Designing a minibinder against an abasic site processing protein

The target is an abasic site processing protein from a Bacillota bacterium, possibly a single domain of it. Its binding site consists mostly of loops, where hydrophobic side chains lie among lysines and arginines.

Target sequence: MCGRFTLHTPLDELAERFSLLELPFDYDYTPSYNIAPTNMVLTVLPRQAGLPRNAAAREQAEGSRMAALLRWGLTLPWQKPGSKPLINARLETIAEKPSFRNLVNTHRCLILADGFYEWKTENGGKYPLYFTLDGGRPFAFAGLWQEGDTPSCTIITQPAASFMQPIHDRMPLILTPETENLWLSPLSFKELAAKLPDPEERPLAYHRVSKMVNSPRNNSIECIQPVS

Starting binder, 82 residues: NPYQTSLKDFLDELEDFAENVEYEDIDIEDFKITETRLGGDDYKVLIVFYDVNGDQLPESYTFYFTYDPDTDIATLKEIIEN

Modelled complex:
Amino acid sequence: MCGRFTLHTPLDELAERFSLLELPFDYDYTPSYNIAPTNMVLTVLPRQAGLPRNAAAREQAEGSRMAALLRWGLTLPWQKPGSKPLINARLETIAEKPSFRNLVNTHRCLILADGFYEWKTENGGKYPLYFTLDGGRPFAFAGLWQEGDTPSCTIITQPAASFMQPIHDRMPLILTPETENLWLSPLSFKELAAKLPDPEERPLAYHRVSKMVNSPRNNSIECIQPVS
Amino acid sequence: NPYQTSLKDFLDELEDFAENVEYEDIDIEDFKITETRLGGDDYKVLIVFYDVNGDQLPESYTFYFTYDPDTDIATLKEIIEN
């Protein structure tokens, strides 16, 4: 399960990397080294129909992508406030499960990150590892979003690649710039599914970090620093 | 209005919910979903969780619902979190 990640890249670099035009200089983006479930997260949606009802969302120029702050964790229709949200959706069943099937064609988003954590069980201990791509450059998880009083999102997961299997049996679906465009396109999920990236072709770098990251209250650069 | 859906979709939603349950400082390895008929049209679903050693955790969820097999409509009545 992908349950913790980072986005500490400056907003102007994110705007350039993800083609986010006309972001105002006062956009309410707070960098974090320890993003946890229920936090507001920075996302990218296709410009137009289905504008999210997030109060922090800013309108952008027509014909461009749209940035939005969404709550991480979907809620099912029967869930009460404070209930455990759905923070992940399995790629293999996403088109058939009632929780996600009505979102998969029309409510796709990018969830922006520059790294994520997973905990490895080893020798009776549990240790956090921090994963990065391309020297810590920003990337996008494939996500789904849901309308509501507080619009929300979930990270799509897939079976772990060989490099990840010693650590965990699942990993997030990380897109390339080309597949980011496909994910935000009007194509149906059936049409784009075979074009999604092969995680074996993009191995992640990782290192062990301090157990201080275990508490979501710790939000400092020390969370991502290597430990011996 | 009470939440209504097909039995299959209801059970699939409960599975998606269970897959996403986390507790701070607890490593959940697996879960089990058990459906029980209580009599007449009354049913419950119990969700329990297991740690990495296969030990059942004290946390659980119980969903009470009615089910009409002629229409395939499950109607949620109550959720109990323990």
């Amino acid at each position: 399960m992908c349950g913790r990640f980072t986005l500490h890249t400056p907003l102007d670099e994110l705007a350039e990397r993800f083609s986010l035009l006309e972001l105002p200089f006062d956009y309410d983006y707070t960098p974090s080294y320890n993003i946890a479930p229920t936090n507001m997260v920075l996302t990218v949606l296709p410009r137009q129909a289905g504008l999210p009802r997030n109060a922090a969302a800013r309108e952008q120029a027509e014909g461009s992508r749209m940035a939005a702050l969404l709550r991480w964790g979907l809620t099912l229709p029967w869930q009460k406030p404070g209930s455990k949200p759905l923070i992940n959706a399995r790629l293999e069943t996403i088109a058939e499960k009632p929780s996600f099937r009505n979102l998969v064609n029309t409510h796709r988003c990018l969830i922006l990150a520059d790294g994520f954590y997973e905990w490895k069980t080893e020798n009776g201990g549990k240790y956090p590892l921090y994963f990065t791509l391309d020297g810590g450059r920003p990337f996008a998880f494939a996500g789904l979003w849901q309308e509501g009083d507080t619009p929300s999102c979930t990270i799509i997961t897939q079976p772990a690649a060989s490099f990840m299997q010693p650590i965990h049996d699942r990993m997030p679906l990380i897109l390339t710039p080309e597949t980011e465009n496909l994910w935000l396109s009007p194509l149906s999920f059936k049409e784009l599914a075979a074009k999604l990236p092969d995680p074996e072709e993009r191995p992640l770098a990782y290192h062990r970090v301090s157990k201080m990251v275990n508490s979501p209250r710790n939000n400092s650069i020390e969370c991502i620093q290597p430990v011996s | 209005n009470p939440y209504q859906t097909s039995l299959k979709d209801f059970l699939d939603e409960l599975e998606d919910f269970a897959e996403n349950v986390e507790y701070e400082d607890i490593d959940i390895e697996d879960f089990k979903i058990t459906e029980t008929r209580l009599g007449g049209d009354d049913y419950k679903v119990l969700i329990v969780f297991y740690d990495v050693n296969g030990d059942q955790l004290p946390e659980s969820y119980t969903f009470y619902f009615t089910y009409d097999p002629d229409t395939d409509i499950a109607t949620l009545k109550e959720i109990i979190e323990n």

The binder lays its first helix across this site. Binder Leu14 and Phe17, joined by Tyr3, Phe63, Leu76 and Ile79, surround target Trp78, while acidic side chains pair with target Arg90, Lys97, Arg101 and Lys126. Every structure and binding outcome here comes from prediction, not measurement. Each trial alters the template, the best design so far, and is compared with it.

The first trial, Glu15→Leu in the binder's first helix, is predicted to strongly disfavor binding. Glutamate forms a salt bridge with target Lys97, whereas leucine finds no lasting partner, so the charge pair probably matters. Glu15 stays.

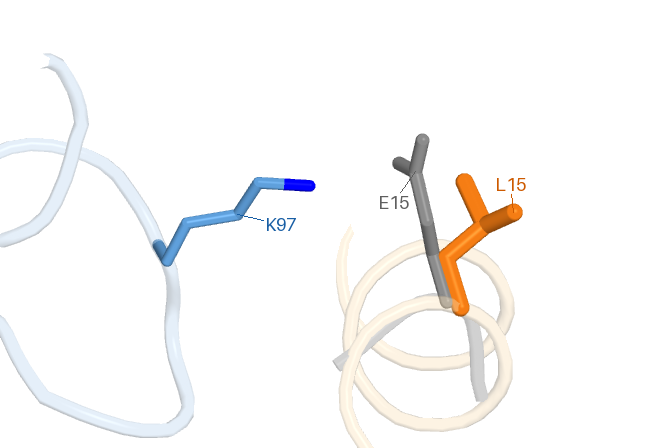
Glu15→Leu beside target Lys97, with the old side chain gray, the new one orange and target residues blue. Only one of the repeated predictions is pictured each time, with dashes for its possible hydrogen bonds; the text counts only contacts that most of the models share.

Our model suggests that Phe63→Asn, on the binder's third strand, hinders recognition of the target. Phenylalanine rests against target Trp78, which the small, polar asparagine only grazes. New contacts from binder Phe10 to that tryptophan and from the backbone of binder Ile79 to target Lys80 apparently do not compensate.

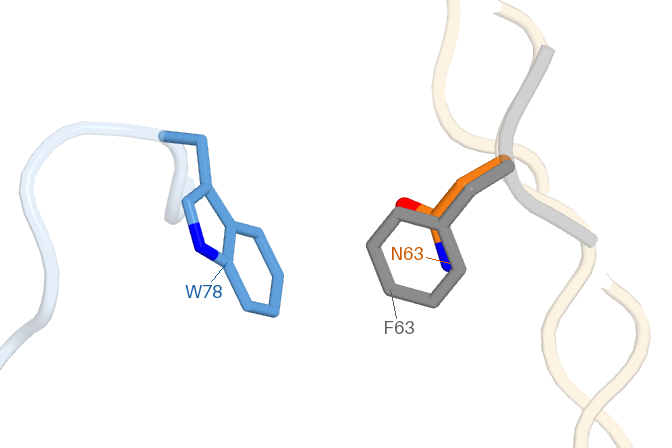
Phe63→Asn beside target Trp78.

For Tyr23→Asp, late in the first helix, computed binding is essentially unaltered. Tyrosine leans on target Lys84 and aspartate makes no consistent contact, suggesting that this packing contributes little. The template keeps tyrosine.

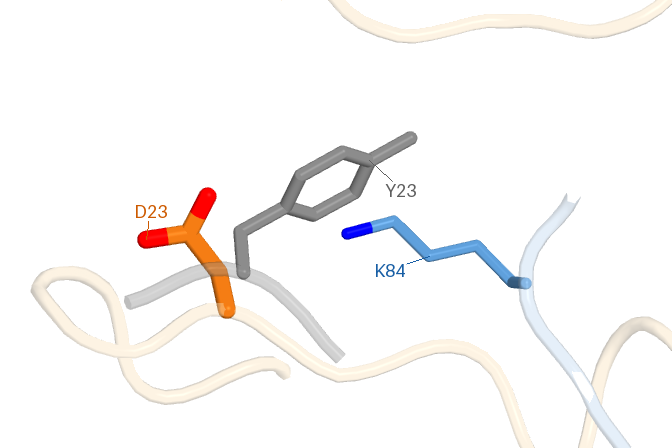
Tyr23→Asp beside target Lys84.

The expected effect of Ile79→Phe, on the fourth strand, is that binding gets neither stronger nor weaker. The ring keeps isoleucine's contact with target Trp78 and reaches target Lys80, while binder Glu81 gains a hydrogen bond to target Ser83. Extra contacts need not improve a design, and the change is left behind.

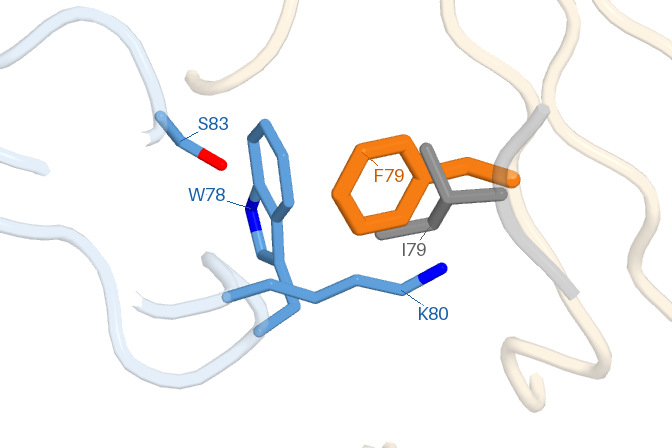
Ile79→Phe with target Trp78, Lys80 and Ser83.

Asn20→Tyr, within the binding helix, is expected to weigh heavily against binding. Asparagine touches target Leu86 and hydrogen-bonds to the backbone of target Ile87 and Asn88. Tyrosine lies against target Leu86, Asn88 and Phe100 without those bonds, and binder Asp12 loses touch with target Lys97. Bulk seems a poor substitute for a well-placed amide.

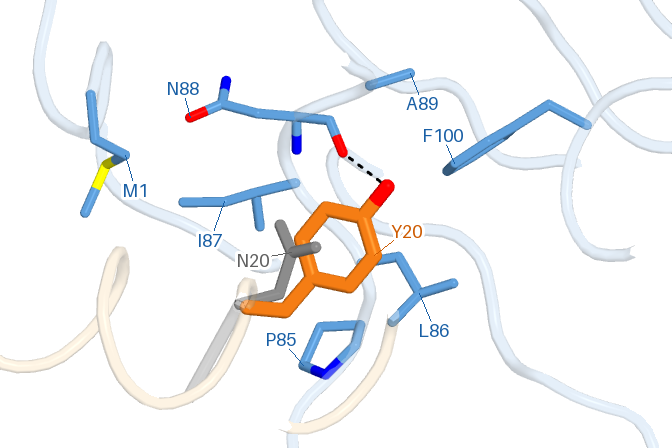
Asn20→Tyr with target Leu86, Ile87, Asn88 and Phe100.

Our model suggests that Glu24→Trp, near the end of the same helix, enhances recognition. Glutamate only brushes target Pro216. Tryptophan nestles against target Pro37, Thr38, Lys84, Pro85 and Ile87 and hydrogen-bonds to the Pro85 backbone. Its broad ring and NH group plausibly suit a patch offering both nonpolar surface and a backbone carbonyl.

Nearby contacts shift too. Binder Asn20 trades its bond to target Asn88 for bonds to the backbone of target Lys84 and Pro85, and binder Tyr23 reaches target Met1. Binder Asp16 stops packing against target Ser99, and binder Glu22 loses its backbone bond to target Lys84. This design becomes the template.

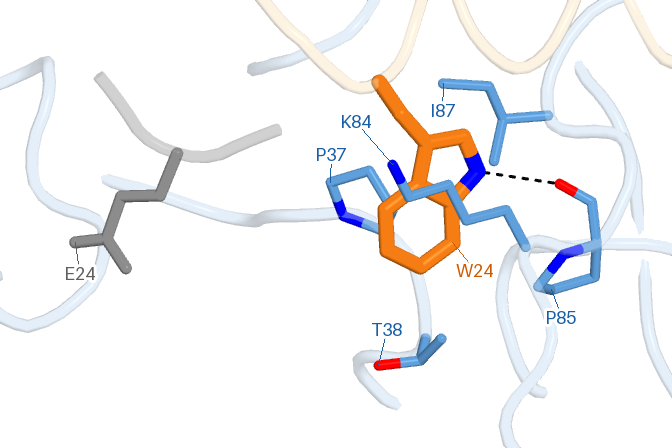
Glu24→Trp with target Pro37, Thr38, Lys84, Pro85 and Ile87, the old binder laid onto the new pose.

For Tyr23→Asp on this new template, computed binding is again about the same. Both side chains now touch target Met1, Ile87 and Asn88, and the variant adds packing between binder Glu19 and target Arg90. The ring appears dispensable, though it stays.

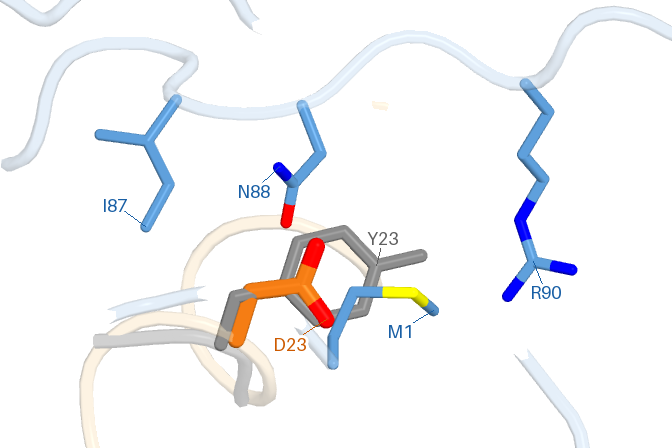
Tyr23→Asp with target Met1, Ile87, Asn88 and Arg90.

The predicted effect of Phe63→Ala is weaker binding. Alanine cannot maintain phenylalanine's contact with target Trp78. Since a small polar residue and a small nonpolar one both fall short here, the ring's reach probably counts.

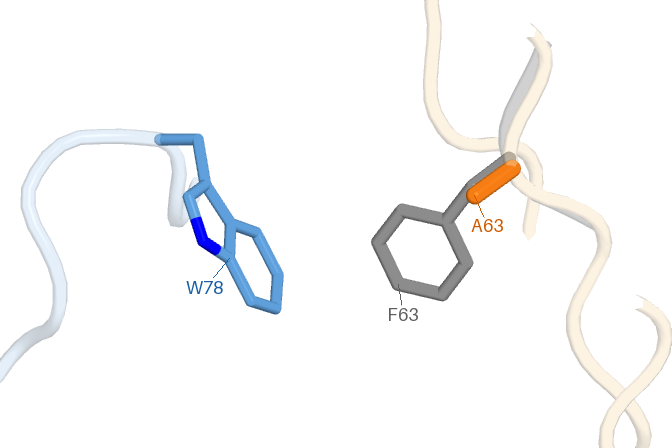
Phe63→Ala beside target Trp78.

Leu14→Lys, within the binding helix, is predicted to sharply disfavor binding. Leucine sits against target Trp78, but the lysine variant cannot be placed reliably on the target, so its contacts are unknown. One possibility is that a charge disrupts the hydrophobic cluster around that tryptophan.

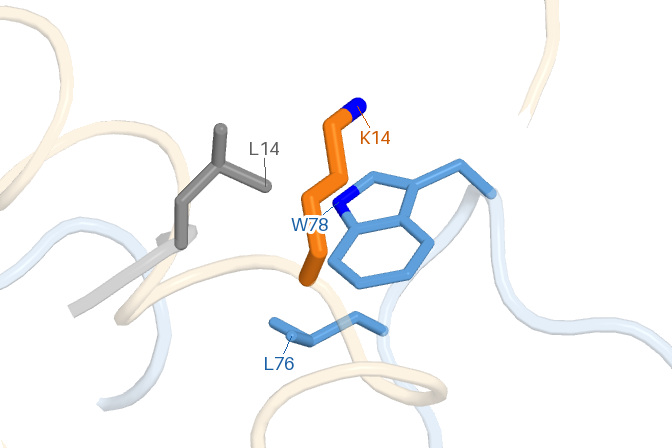
Leu14→Lys with target Leu76 and Trp78, the variant laid onto the template's pose.

Our model suggests that Tyr61→Glu, on the third strand, hinders recognition. Tyrosine only skims target Lys84, and glutamate holds no contact. That small difference explains little, but binder Glu59 also loses its salt bridge to the same lysine, so the cost may be indirect.

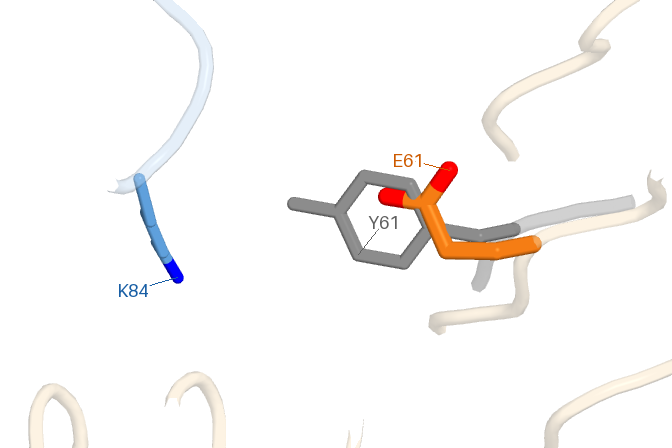
Tyr61→Glu beside target Lys84.

For Asp16→Glu, midway along the helix, computed binding hardly moves. The hydrogen bond to target Ser99 survives, while the salt bridge to target Lys97 becomes simple packing. Binder Asp12 picks up a bridge to that lysine, perhaps compensating, and binder Phe17 shifts from target Gln79 to target Leu76. The template is unchanged.

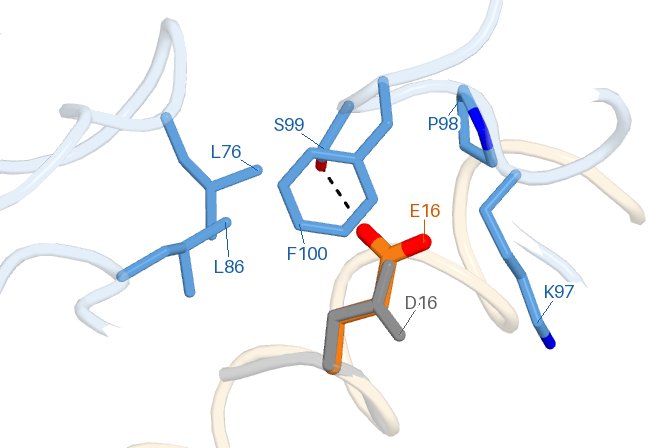
Asp16→Glu with target Leu76, Lys97, Ser99 and Phe100.

The expected effect of Asn20→Phe is much weaker binding. Phenylalanine lies along target Lys84 through Ile87, but its ring cannot make asparagine's hydrogen bonds to the backbone there. Binder Glu15 also loses its bridge to target Lys97, and binder Tyr23 its contact with target Asn88. Both aromatic replacements point to a need for a compact, polar side chain.

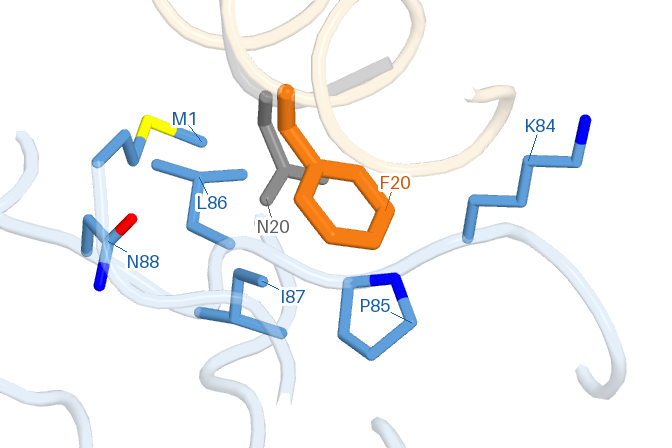
Asn20→Phe with target Lys84, Pro85, Leu86 and Ile87.

Glu29→Tyr, on the binder's first strand, is predicted to disfavor binding. Glutamate hydrogen-bonds to target Thr121 and forms a salt bridge with target Lys126. Tyrosine merely rests against the lysine, apparently a poor exchange.

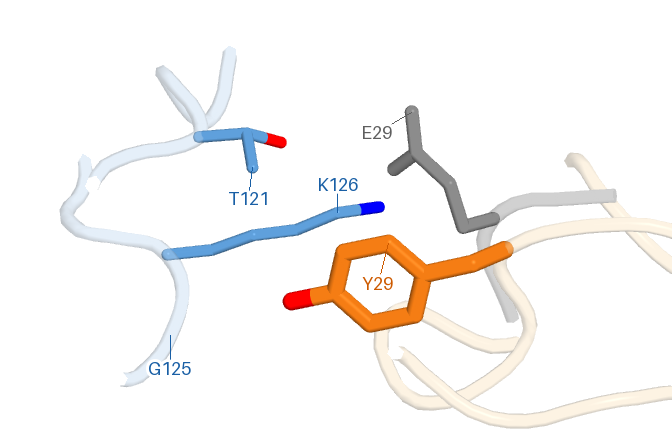
Glu29→Tyr with target Thr121, Gly125 and Lys126.

Our model suggests that Glu19→Leu, in the helix, leaves recognition about the same. A salt bridge with target Arg90 gives way to packing against it, and binder Asp16 regains packing with target Ser99. Unlike leucine at binder position 15, this one keeps a partner, which may explain the tolerance. Glu19 stays.

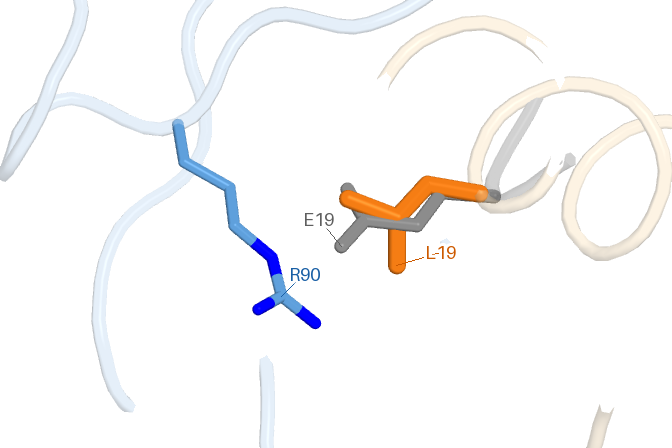
Glu19→Leu beside target Arg90.

For Asp16→Thr, computed binding is tighter. Aspartate's salt bridge to target Lys97 and hydrogen bond to target Ser99 are replaced by packing against target Leu86 and Phe100. Threonine's methyl group may suit these hydrophobic residues better than either acid does.

Elsewhere, binder Phe17 moves from target Gln79 to target Leu76, binder Asn20 bonds to the target backbone at Asn88 instead of Lys84, and binder Glu13 leaves target Pro98. Thr16 joins Trp24 in the template.

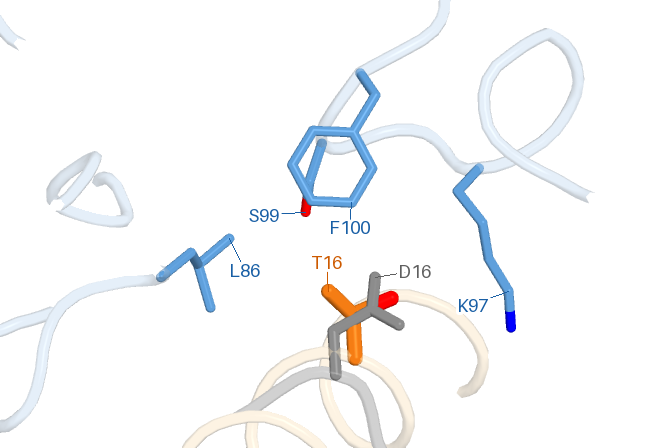
Asp16→Thr with target Leu86, Lys97, Ser99 and Phe100.

The predicted effect of Glu59→Arg, in a binder loop, is that binding gets weaker. A salt bridge with target Lys84 turns into two neighboring positive charges, which presumably repel. Binder Leu14 also loses contact with target Trp78.

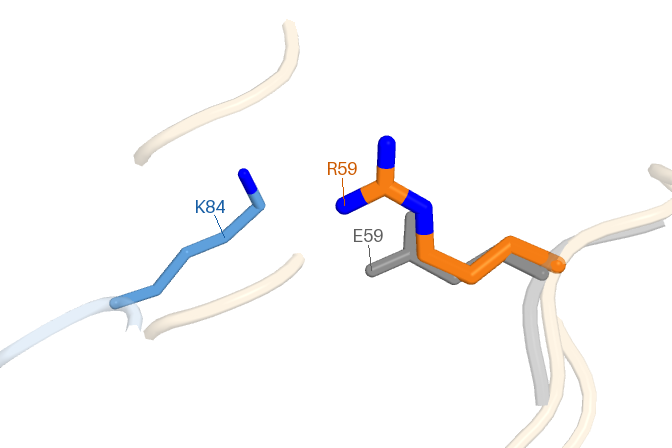
Glu59→Arg beside target Lys84.

Asp12→Trp, within the binding helix, has a roughly neutral predicted influence on binding. Aspartate touches target Pro98, and tryptophan extends this to target Glu96 and Lys97. Binder Thr16 and Glu19 gain polar contacts with that lysine, and binder Glu29 bonds to target Thr121. The contacts do not explain why no benefit follows, and Asp12 stays.

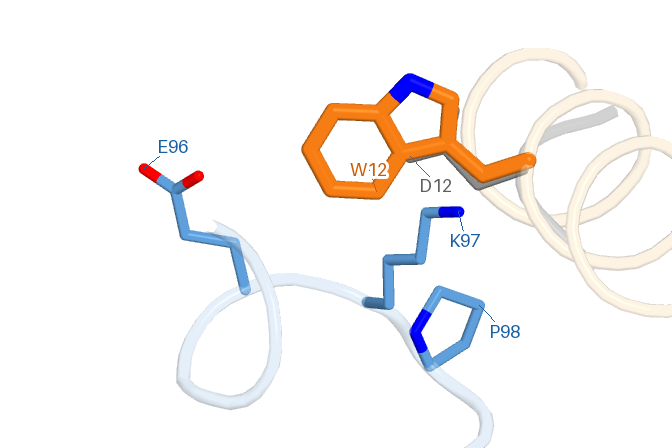
Asp12→Trp with target Glu96, Lys97 and Pro98.

The best design overall carries Asp16→Thr + Glu24→Trp. It is predicted to bind better than the starting binder, with a confidently modelled interface.

Final sequence: NPYQTSLKDFLDELETFAENVEYWDIDIEDFKITETRLGGDDYKVLIVFYDVNGDQLPESYTFYFTYDPDTDIATLKEIIEN

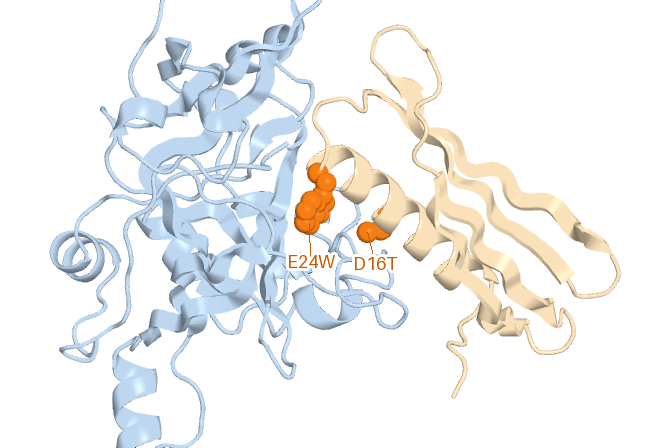
The final complex, with the target pale blue, the binder pale orange, and binder Thr16 and Trp24 as orange spheres.

For this target, the predictions favor hydrophobic cover around target Trp78, particularly from binder Leu14 and Phe63. Along the binder's helix, they favor threonine at 16 against target Leu86 and Phe100, asparagine at 20 to bond with the target backbone, and tryptophan at 24 on the patch around target Pro85. They also favor acids at binder positions 15, 29 and 59, which pair with target Lys97, Lys126 and Lys84 in the templates where each is tested, and keeping binder Tyr61.

Binder positions 12, 19, 23 and 79 tolerate the replacements tried, with no clear predicted gain. The changes to avoid are a positive charge at 14 or 59, a small side chain at 63, an acid at 61, an aromatic ring at 20, and loss of the acid at 15 or 29.